The binder covers a largely helical patch on a DUF1320 domain-containing protein, where polar serine, threonine and glutamine side chains lie beside a nonpolar stretch rich in alanine and glycine.

Target sequence: MPYATASQYIQKFGLDDAAQLLADEQNTLTSQLLADAVAVSLGGSWTGTPAQADKDVANAALARLNRQLVVSSNFMDGYLRSAVTLPLAVGDANAGVLEDCCLALVRYGLADDSDNATERMEKAYEQWRSWLKDVQAGRAQLVGATGEAVPSTGRVRTGQAVSMFDWRSFGGGQ

Starting minibinder, 82 residues: SRRRALLERAGELIRRQPDPGNFLLQLAYQGMERLLEEPSEANRKVLRKVIEQFLAENPRRAREPGIQELEAVFYEFLAEFS

Predicted starting complex, target first:
Amino acid sequence: MPYATASQYIQKFGLDDAAQLLADEQNTLTSQLLADAVAVSLGGSWTGTPAQADKDVANAALARLNRQLVVSSNFMDGYLRSAVTLPLAVGDANAGVLEDCCLALVRYGLADDSDNATERMEKAYEQWRSWLKDVQAGRAQLVGATGEAVPSTGRVRTGQAVSMFDWRSFGGGQ
Amino acid sequence: SRRRALLERAGELIRRQPDPGNFLLQLAYQGMERLLEEPSEANRKVLRKVIEQFLAENPRRAREPGIQELEAVFYEFLAEFS
């Protein structure tokens, strides 16, 4: 049960960026084909009448994204099981920060597999991994774990967990 | 027409969101256009699924007035084709 979905990945990082990271060797994947693969997974249709080979490329790209979502979520579970009851309840207050973490790990994982990871992606990955270690060790807390934030010797943060990205633009809230 | 007016209203409400390019909202708008152009139960179900996916992925936004109004427009539009 991943902490994020393919549509959330596309929302956070953009359709064009996702298509570039998920591009096939022959570079036939387009943003429209990827968007259509997501729509088809929800029961929709392809735009126009693309060739079957193009549909196969798009579905493979979506499958690769979905596999990376699972891989990254399993990685996160290794740190989180001591701090939160898994699986998360629907509407858990930490869902937003865990989604942001998962999406950053996925983006790095996809980029690293293609030897395309940027310094910014690596830094985000390292910061989220460090945060996960702090959560596991009790140096950082998820909302509702103790009722109050506990000061950490490793990082200076106040209050509830905060994404390293501007999560407000993606509908985080109360 | 009322169907067209609801489509235009949904587009207006989406443009007012802090994230007007939201992937699922754009898919929902495209689903409205498709259902309007080619009414069918299949197209109605696709639109419903996309709307439900957006709400499931954005549960905290359900209380935002702009999202509440948009949701009402979506379901009113769906009702026009039942």

Every structure and outcome here is computed, with each verdict coming from a predicted interface and none from an experiment. Each step mutates the working design, the best binder so far, and only improvements carry forward.

## Step 1: Positions 60, 63, 77

The mutations are arginine 60 to alanine, arginine 63 to lysine and phenylalanine 77 to tyrosine. Only Arg60 has a steady contact, a hydrogen bond to the backbone of target Ala93. Applied to the working design, the set is predicted to be roughly binding-neutral and is not kept. None of the new residues holds a contact, suggesting that this bond is dispensable.

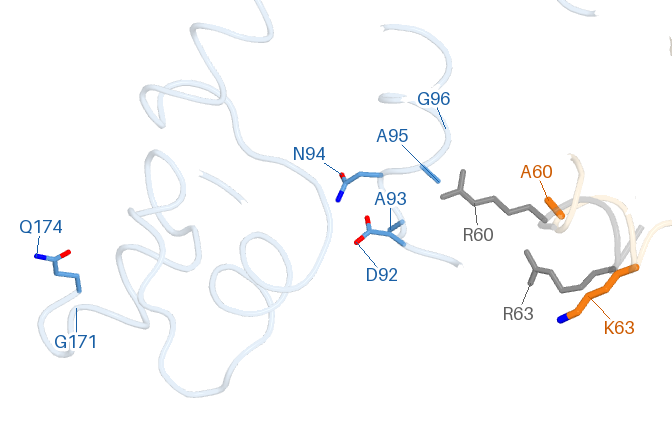
Arginine 60 to alanine and arginine 63 to lysine, old side chains gray and new orange, with target residues including Ala93 in blue. In every panel, a dashed line is a polar contact in that particular model; the description keeps to bonds found in a majority of the models.

## Step 2: Positions 22, 57, 60

Asparagine 22 goes to leucine, glutamate 57 to glutamine and arginine 60 to asparagine. Their hydrogen-bond partners on the target are, respectively, Gln11, the Thr5/Ser7/Gln8 cluster and Ala93. The change hurts predicted binding, and no reliable placement emerges. Since Arg60 seems expendable, disturbed polar contacts at 22 or 57 are the likelier cause.

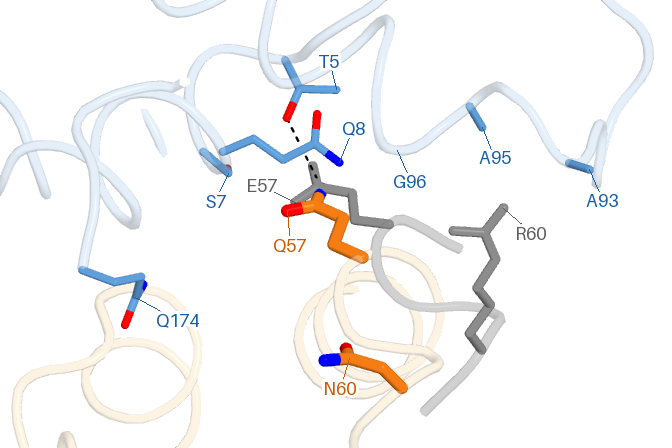
Glutamate 57 to glutamine and arginine 60 to asparagine, with target Thr5, Ser7, Gln8 and Ala93.

## Step 3: Positions 20, 30, 63

Proline 20 goes to glycine, glutamine 30 to arginine and arginine 63 to proline. None of the originals steadily touches the target. The predicted strength of binding grows greatly, and this becomes the working design.

The binder shifts: Arg30, on its second helix, forms a salt bridge with target Asp36, and Lys49 meets target Leu42. Charge pairing plausibly helps, but so might the two loop mutations, since glycine loosens a backbone and proline stiffens it.

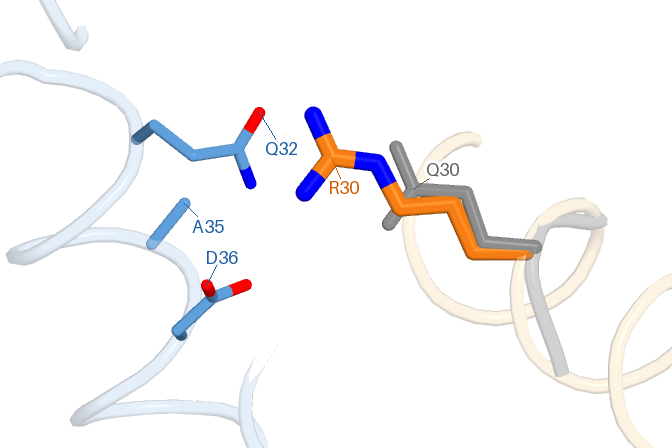
Glutamine 30 to arginine, with target Gln32, Ala35 and Asp36.

## Step 4: Positions 23, 53, 57

The mutations are phenylalanine 23 to valine, glutamine 53 to asparagine and glutamate 57 to lysine. Phe23, on the second helix, nestles among target Ser7, Ile10, Ala35 and Val38. On the third helix, Gln53 grazes target Thr5 and Leu42, while Glu57 hydrogen-bonds to target Thr5 and Ser7. For predicted binding, the combination is very harmful.

The binder lands elsewhere, with Val23 against target Gln127 and Trp128, Asn53 against target Ala140, and Lys57 paired with target Asp134. Losing the ring and reversing a charge probably spoil the original fit.

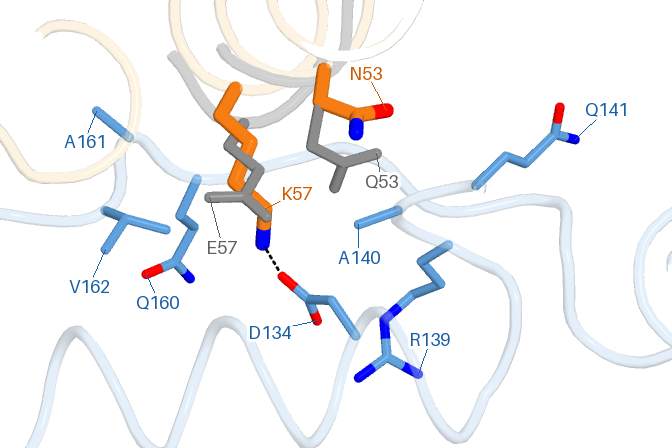
Glutamate 57 to lysine and glutamine 53 to asparagine, with target Asp134, Ala140, Gln160 and Val162.

## Step 5: Positions 30, 34, 57

Arginine 30 goes to serine, arginine 34 to tryptophan and glutamate 57 to glutamine. Arg30 pairs with target Asp36, Arg34 brushes target Ser45, and Glu57 bonds to target Thr5 and Ser7. The mutations severely compromise predicted affinity, leaving the placement uncertain. Serine cannot form the salt bridge, and neutral glutamine may hold the target's hydroxyls less firmly than glutamate.

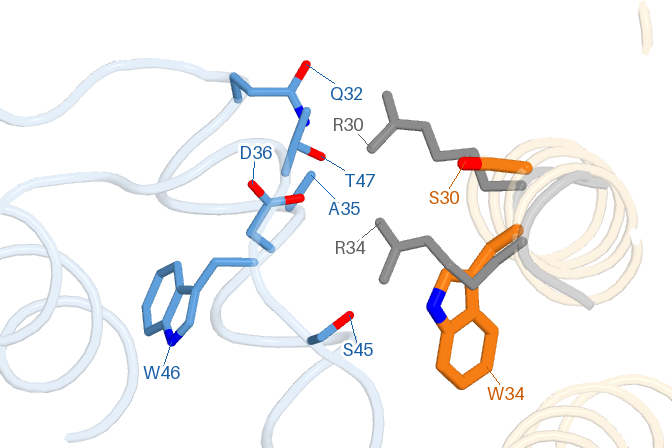
Arginine 30 to serine and arginine 34 to tryptophan, with target Asp36 and Ser45.

## Step 6: Positions 23, 27, 60

This step takes phenylalanine 23 to methionine, leucine 27 to phenylalanine and arginine 60 to aspartate. Phe23 lies against target Ile10 and Val38, Leu27 covers target Ala39, and Arg60 now only skims target Ala93. Scored against the target, the variant shows a large computed loss in affinity, with no dependable docking. Flexible methionine may replace a flat ring poorly, and Phe27 may crowd the surface.

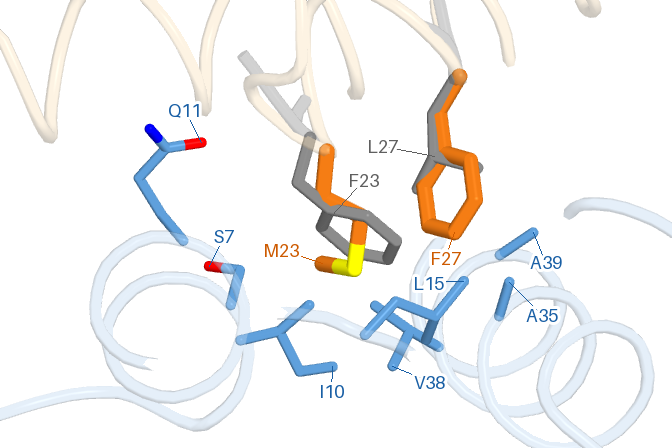
Phenylalanine 23 to methionine and leucine 27 to phenylalanine, with target Ile10, Val38 and Ala39.

## Step 7: Positions 23, 24, 30

Phenylalanine 23 goes to leucine, leucine 24 to glutamine and arginine 30 to serine. Phe23 and Leu24 both touch target Ser7, and Arg30 pairs with target Asp36. Applied to the working design, the set strongly disfavors modelled binding. The new contacts are uncertain, but reduced nonpolar surface and the missing charge could both contribute.

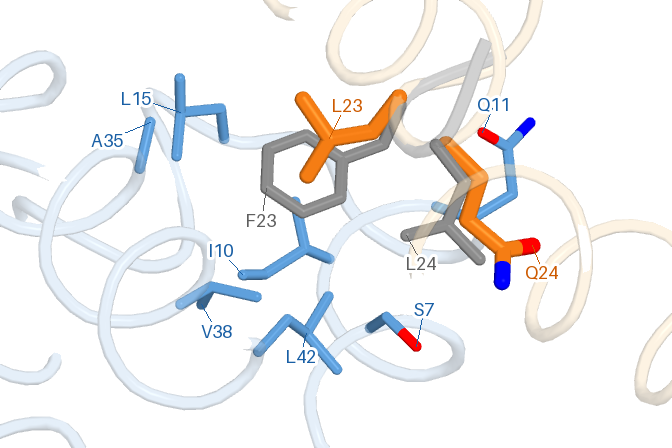
Phenylalanine 23 to leucine and leucine 24 to glutamine, with target Ser7, Ile10 and Val38.

## Step 8: Positions 27, 53, 57

The mutations are leucine 27 to phenylalanine, glutamine 53 to glutamate and glutamate 57 to alanine. Leu27 rests on target Ala39, Gln53 grazes target Thr5, and Glu57 bonds to target Thr5 and Ser7. The change badly hurts predicted binding, and no convincing complex forms. Alanine cannot make side-chain hydrogen bonds, which may explain part of the loss.

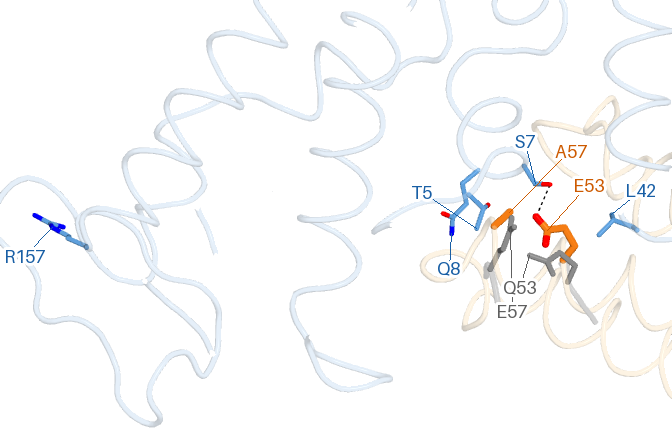
Glutamate 57 to alanine and glutamine 53 to glutamate, with target Thr5, Ser7 and Leu42.

## Step 9: Positions 23, 27, 57

Phenylalanine 23 goes to tryptophan, leucine 27 to valine and glutamate 57 to tyrosine. Their target partners include Val38, Ala39 and Thr5, respectively. The expected strength of binding shrinks sharply, with no trustworthy placement. The larger rings may not fit, while valine may be too short.

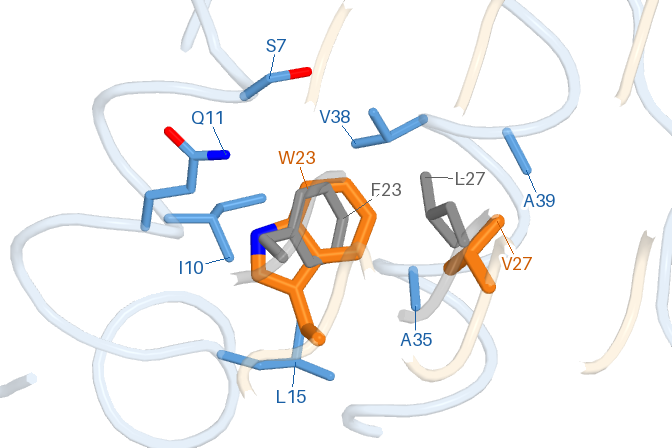
Phenylalanine 23 to tryptophan and leucine 27 to valine, with target Ile10, Val38 and Ala39.

## Step 10: Positions 22, 23, 34

This step takes asparagine 22 to tyrosine, phenylalanine 23 to methionine and arginine 34 to tyrosine. Loop residue Asn22 and the Phe23 backbone contact target Gln11, and Arg34 brushes target Ser45. For modelled binding, the mutations are very harmful. The binder's position is unresolved, and loss of the Phe23 ring is again a suspect.

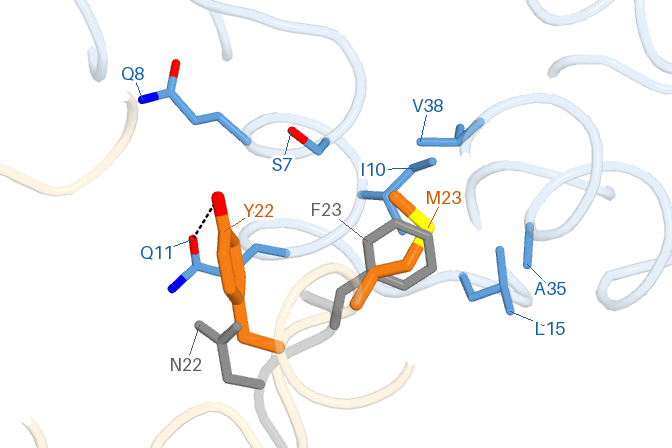
Phenylalanine 23 to methionine and asparagine 22 to tyrosine, with target Ile10, Gln11 and Val38.

## Step 11: Positions 30, 46, 53

Arginine 30 goes to glutamate, valine 46 to isoleucine and glutamine 53 to methionine. Arg30 pairs with target Asp36, third-helix Val46 lies on the target's Gly43–Gly44 loop, and Gln53 skims target Leu42. The mutations heavily compromise predicted affinity. No reliable geometry emerges, though Glu30 could repel target Asp36.

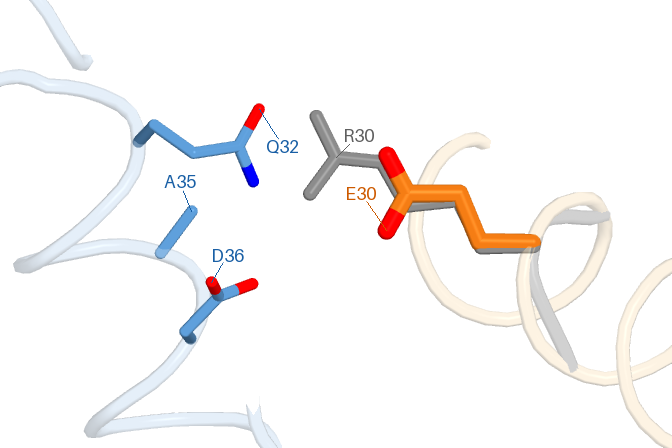
Arginine 30 to glutamate, with target Gln32, Ala35 and Asp36.

## Step 12: Positions 22, 49, 53

The mutations are asparagine 22 to histidine, lysine 49 to aspartate and glutamine 53 to phenylalanine. Asn22 touches target Gln11, while Lys49 and, faintly, Gln53 touch target Leu42. Against the target, the variant shows a large predicted loss in affinity, and its docking is unclear. Aspartate lacks lysine's long hydrocarbon stem, which probably suits that leucine.

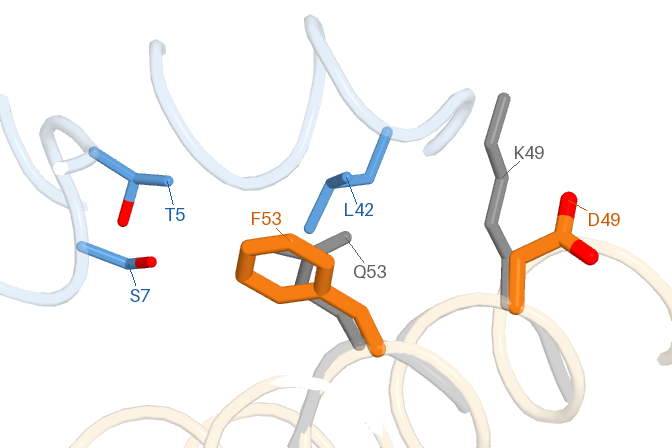
Glutamine 53 to phenylalanine and lysine 49 to aspartate, with target Thr5, Ser7 and Leu42.

## Step 13: Positions 23, 27, 46

Phenylalanine 23 goes to tyrosine, leucine 27 to arginine and valine 46 to methionine. The originals cover target Val38, Ala39 and the glycine pair, respectively. Applied to the working design, the set strongly disfavors computed binding. No placement is dependable, but burying a hydroxyl and a charge on nonpolar surface is likely costly.

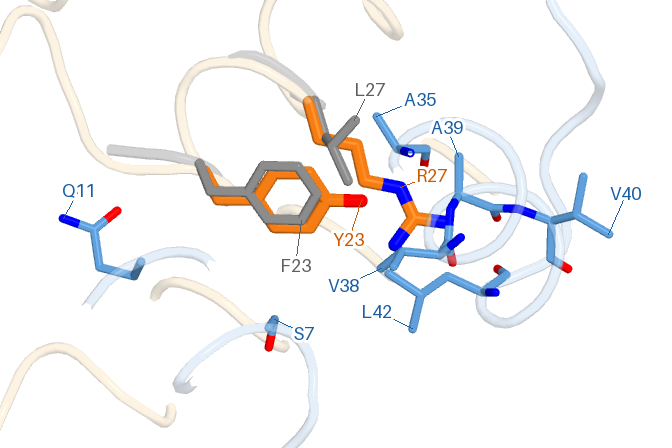
Phenylalanine 23 to tyrosine and leucine 27 to arginine, with target Ala35, Val38 and Ala39.

## Step 14: Positions 21, 25, 46

Glycine 21 goes to asparagine, leucine 25 to methionine and valine 46 to tyrosine. Only Val46 has steady contacts, with target Gly43 and Gly44. The change greatly helps predicted binding and gives the new working design.

Tyr46 keeps both glycines and also reaches target Ala39 and Leu42. Asn21 grazes target Gln11 and Trp167, while Met25 holds no contact. The binder shifts, and Arg30 trades its salt bridge for contact with target Gly171. Gln26 lies against target Trp167, and Leu27 reaches target Phe170. Glycines leave backbone exposed for a flat ring to cover, so Tyr46 is a plausible contributor, although its effect is not isolated.

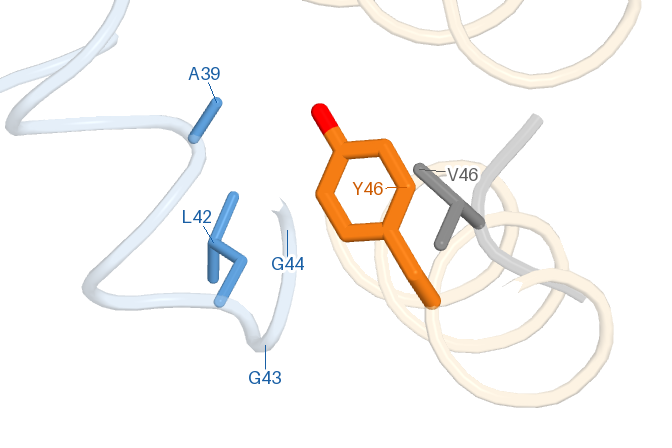
Valine 46 to tyrosine, with target Ala39, Leu42, Gly43 and Gly44.

## Step 15: Positions 22, 27, 30

The mutations are asparagine 22 to leucine, leucine 27 to histidine and arginine 30 to histidine. Asn22 touches target Gln11, Leu27 target Ala39 and Phe170, and Arg30 target Gly171. The modelled strength of binding shrinks greatly.

In the shifted complex, Leu22 still touches target Gln11, but His30 has no steady partner. His27 hydrogen-bonds to the backbone of target Ala35, and Glu57 gains a backbone hydrogen bond with target Gln8. These bonds apparently fail to repay the lost packing.

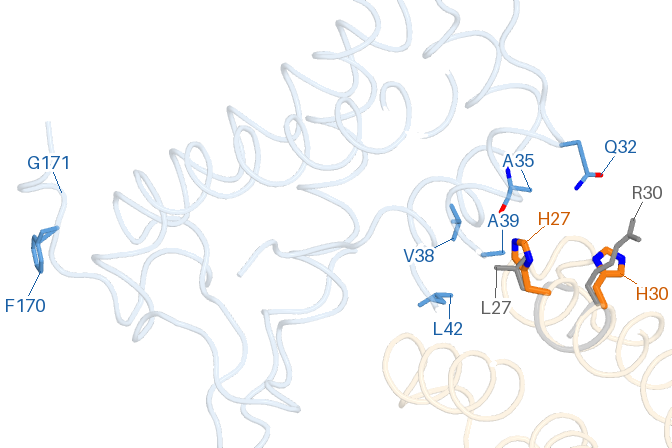
Leucine 27 and arginine 30 to histidine, with target Ala35, Ala39, Phe170 and Gly171.

## Step 16: Positions 21, 46, 49

Asparagine 21 goes to aspartate, tyrosine 46 to threonine and lysine 49 to arginine. Asn21 grazes target Gln11 and Trp167, Tyr46 covers the target's glycine loop, and Lys49 meets target Leu42. For predicted binding, the set is very harmful, and the placement becomes uncertain. Threonine probably cannot span the surface that tyrosine covers.

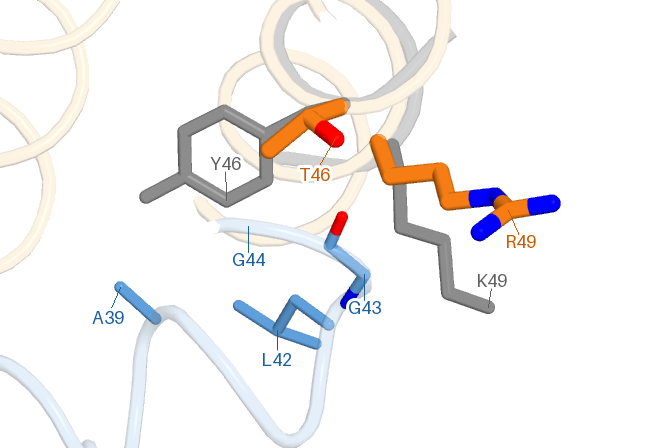
Tyrosine 46 to threonine and lysine 49 to arginine, with target Ala39, Leu42, Gly43 and Gly44.

## What the predictions favor

The best design comes from step 14 and retains the mutations of step 3. Its interface is confidently modelled, and its predicted binding is far better than at the start.

Final sequence: SRRRALLERAGELIRRQPDGNNFLMQLAYRGMERLLEEPSEANRKYLRKVIEQFLAENPRRAPEPGIQELEAVFYEFLAEFS

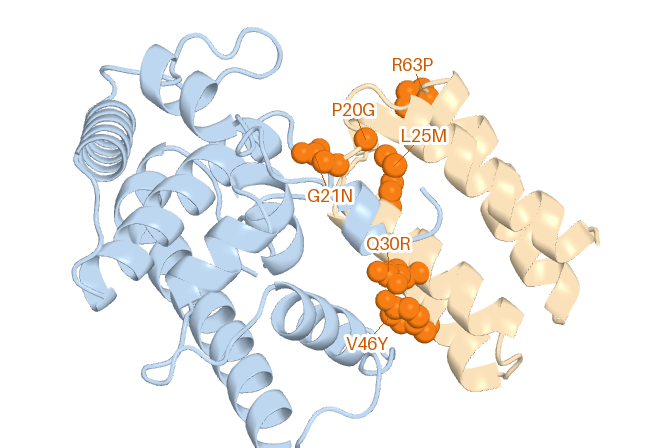
The final complex, target pale blue and binder pale orange, with side chains that differ from the start as orange spheres.

The predictions favor a nonpolar center on the binder: phenylalanine at 23 against target Ile10, Ala35 and Val38, leucine at 24 beside target Ser7, leucine at 27 on target Ala39 and Phe170, and tyrosine at 46 across the target's glycine loop. Around it, they favor glutamate at 57 for the target's Thr5 and Ser7 hydroxyls, asparagine at 22 by target Gln11, lysine at 49 along target Leu42, and arginine at 30, whose salt bridge appears optional.

Because the mutations come in threes, each preference is an inference. Taken together, the predictions argue against replacing Phe23 or Glu57, even with close relatives, placing polar or aromatic residues at 27, or shortening the side chains at 30, 46 and 49.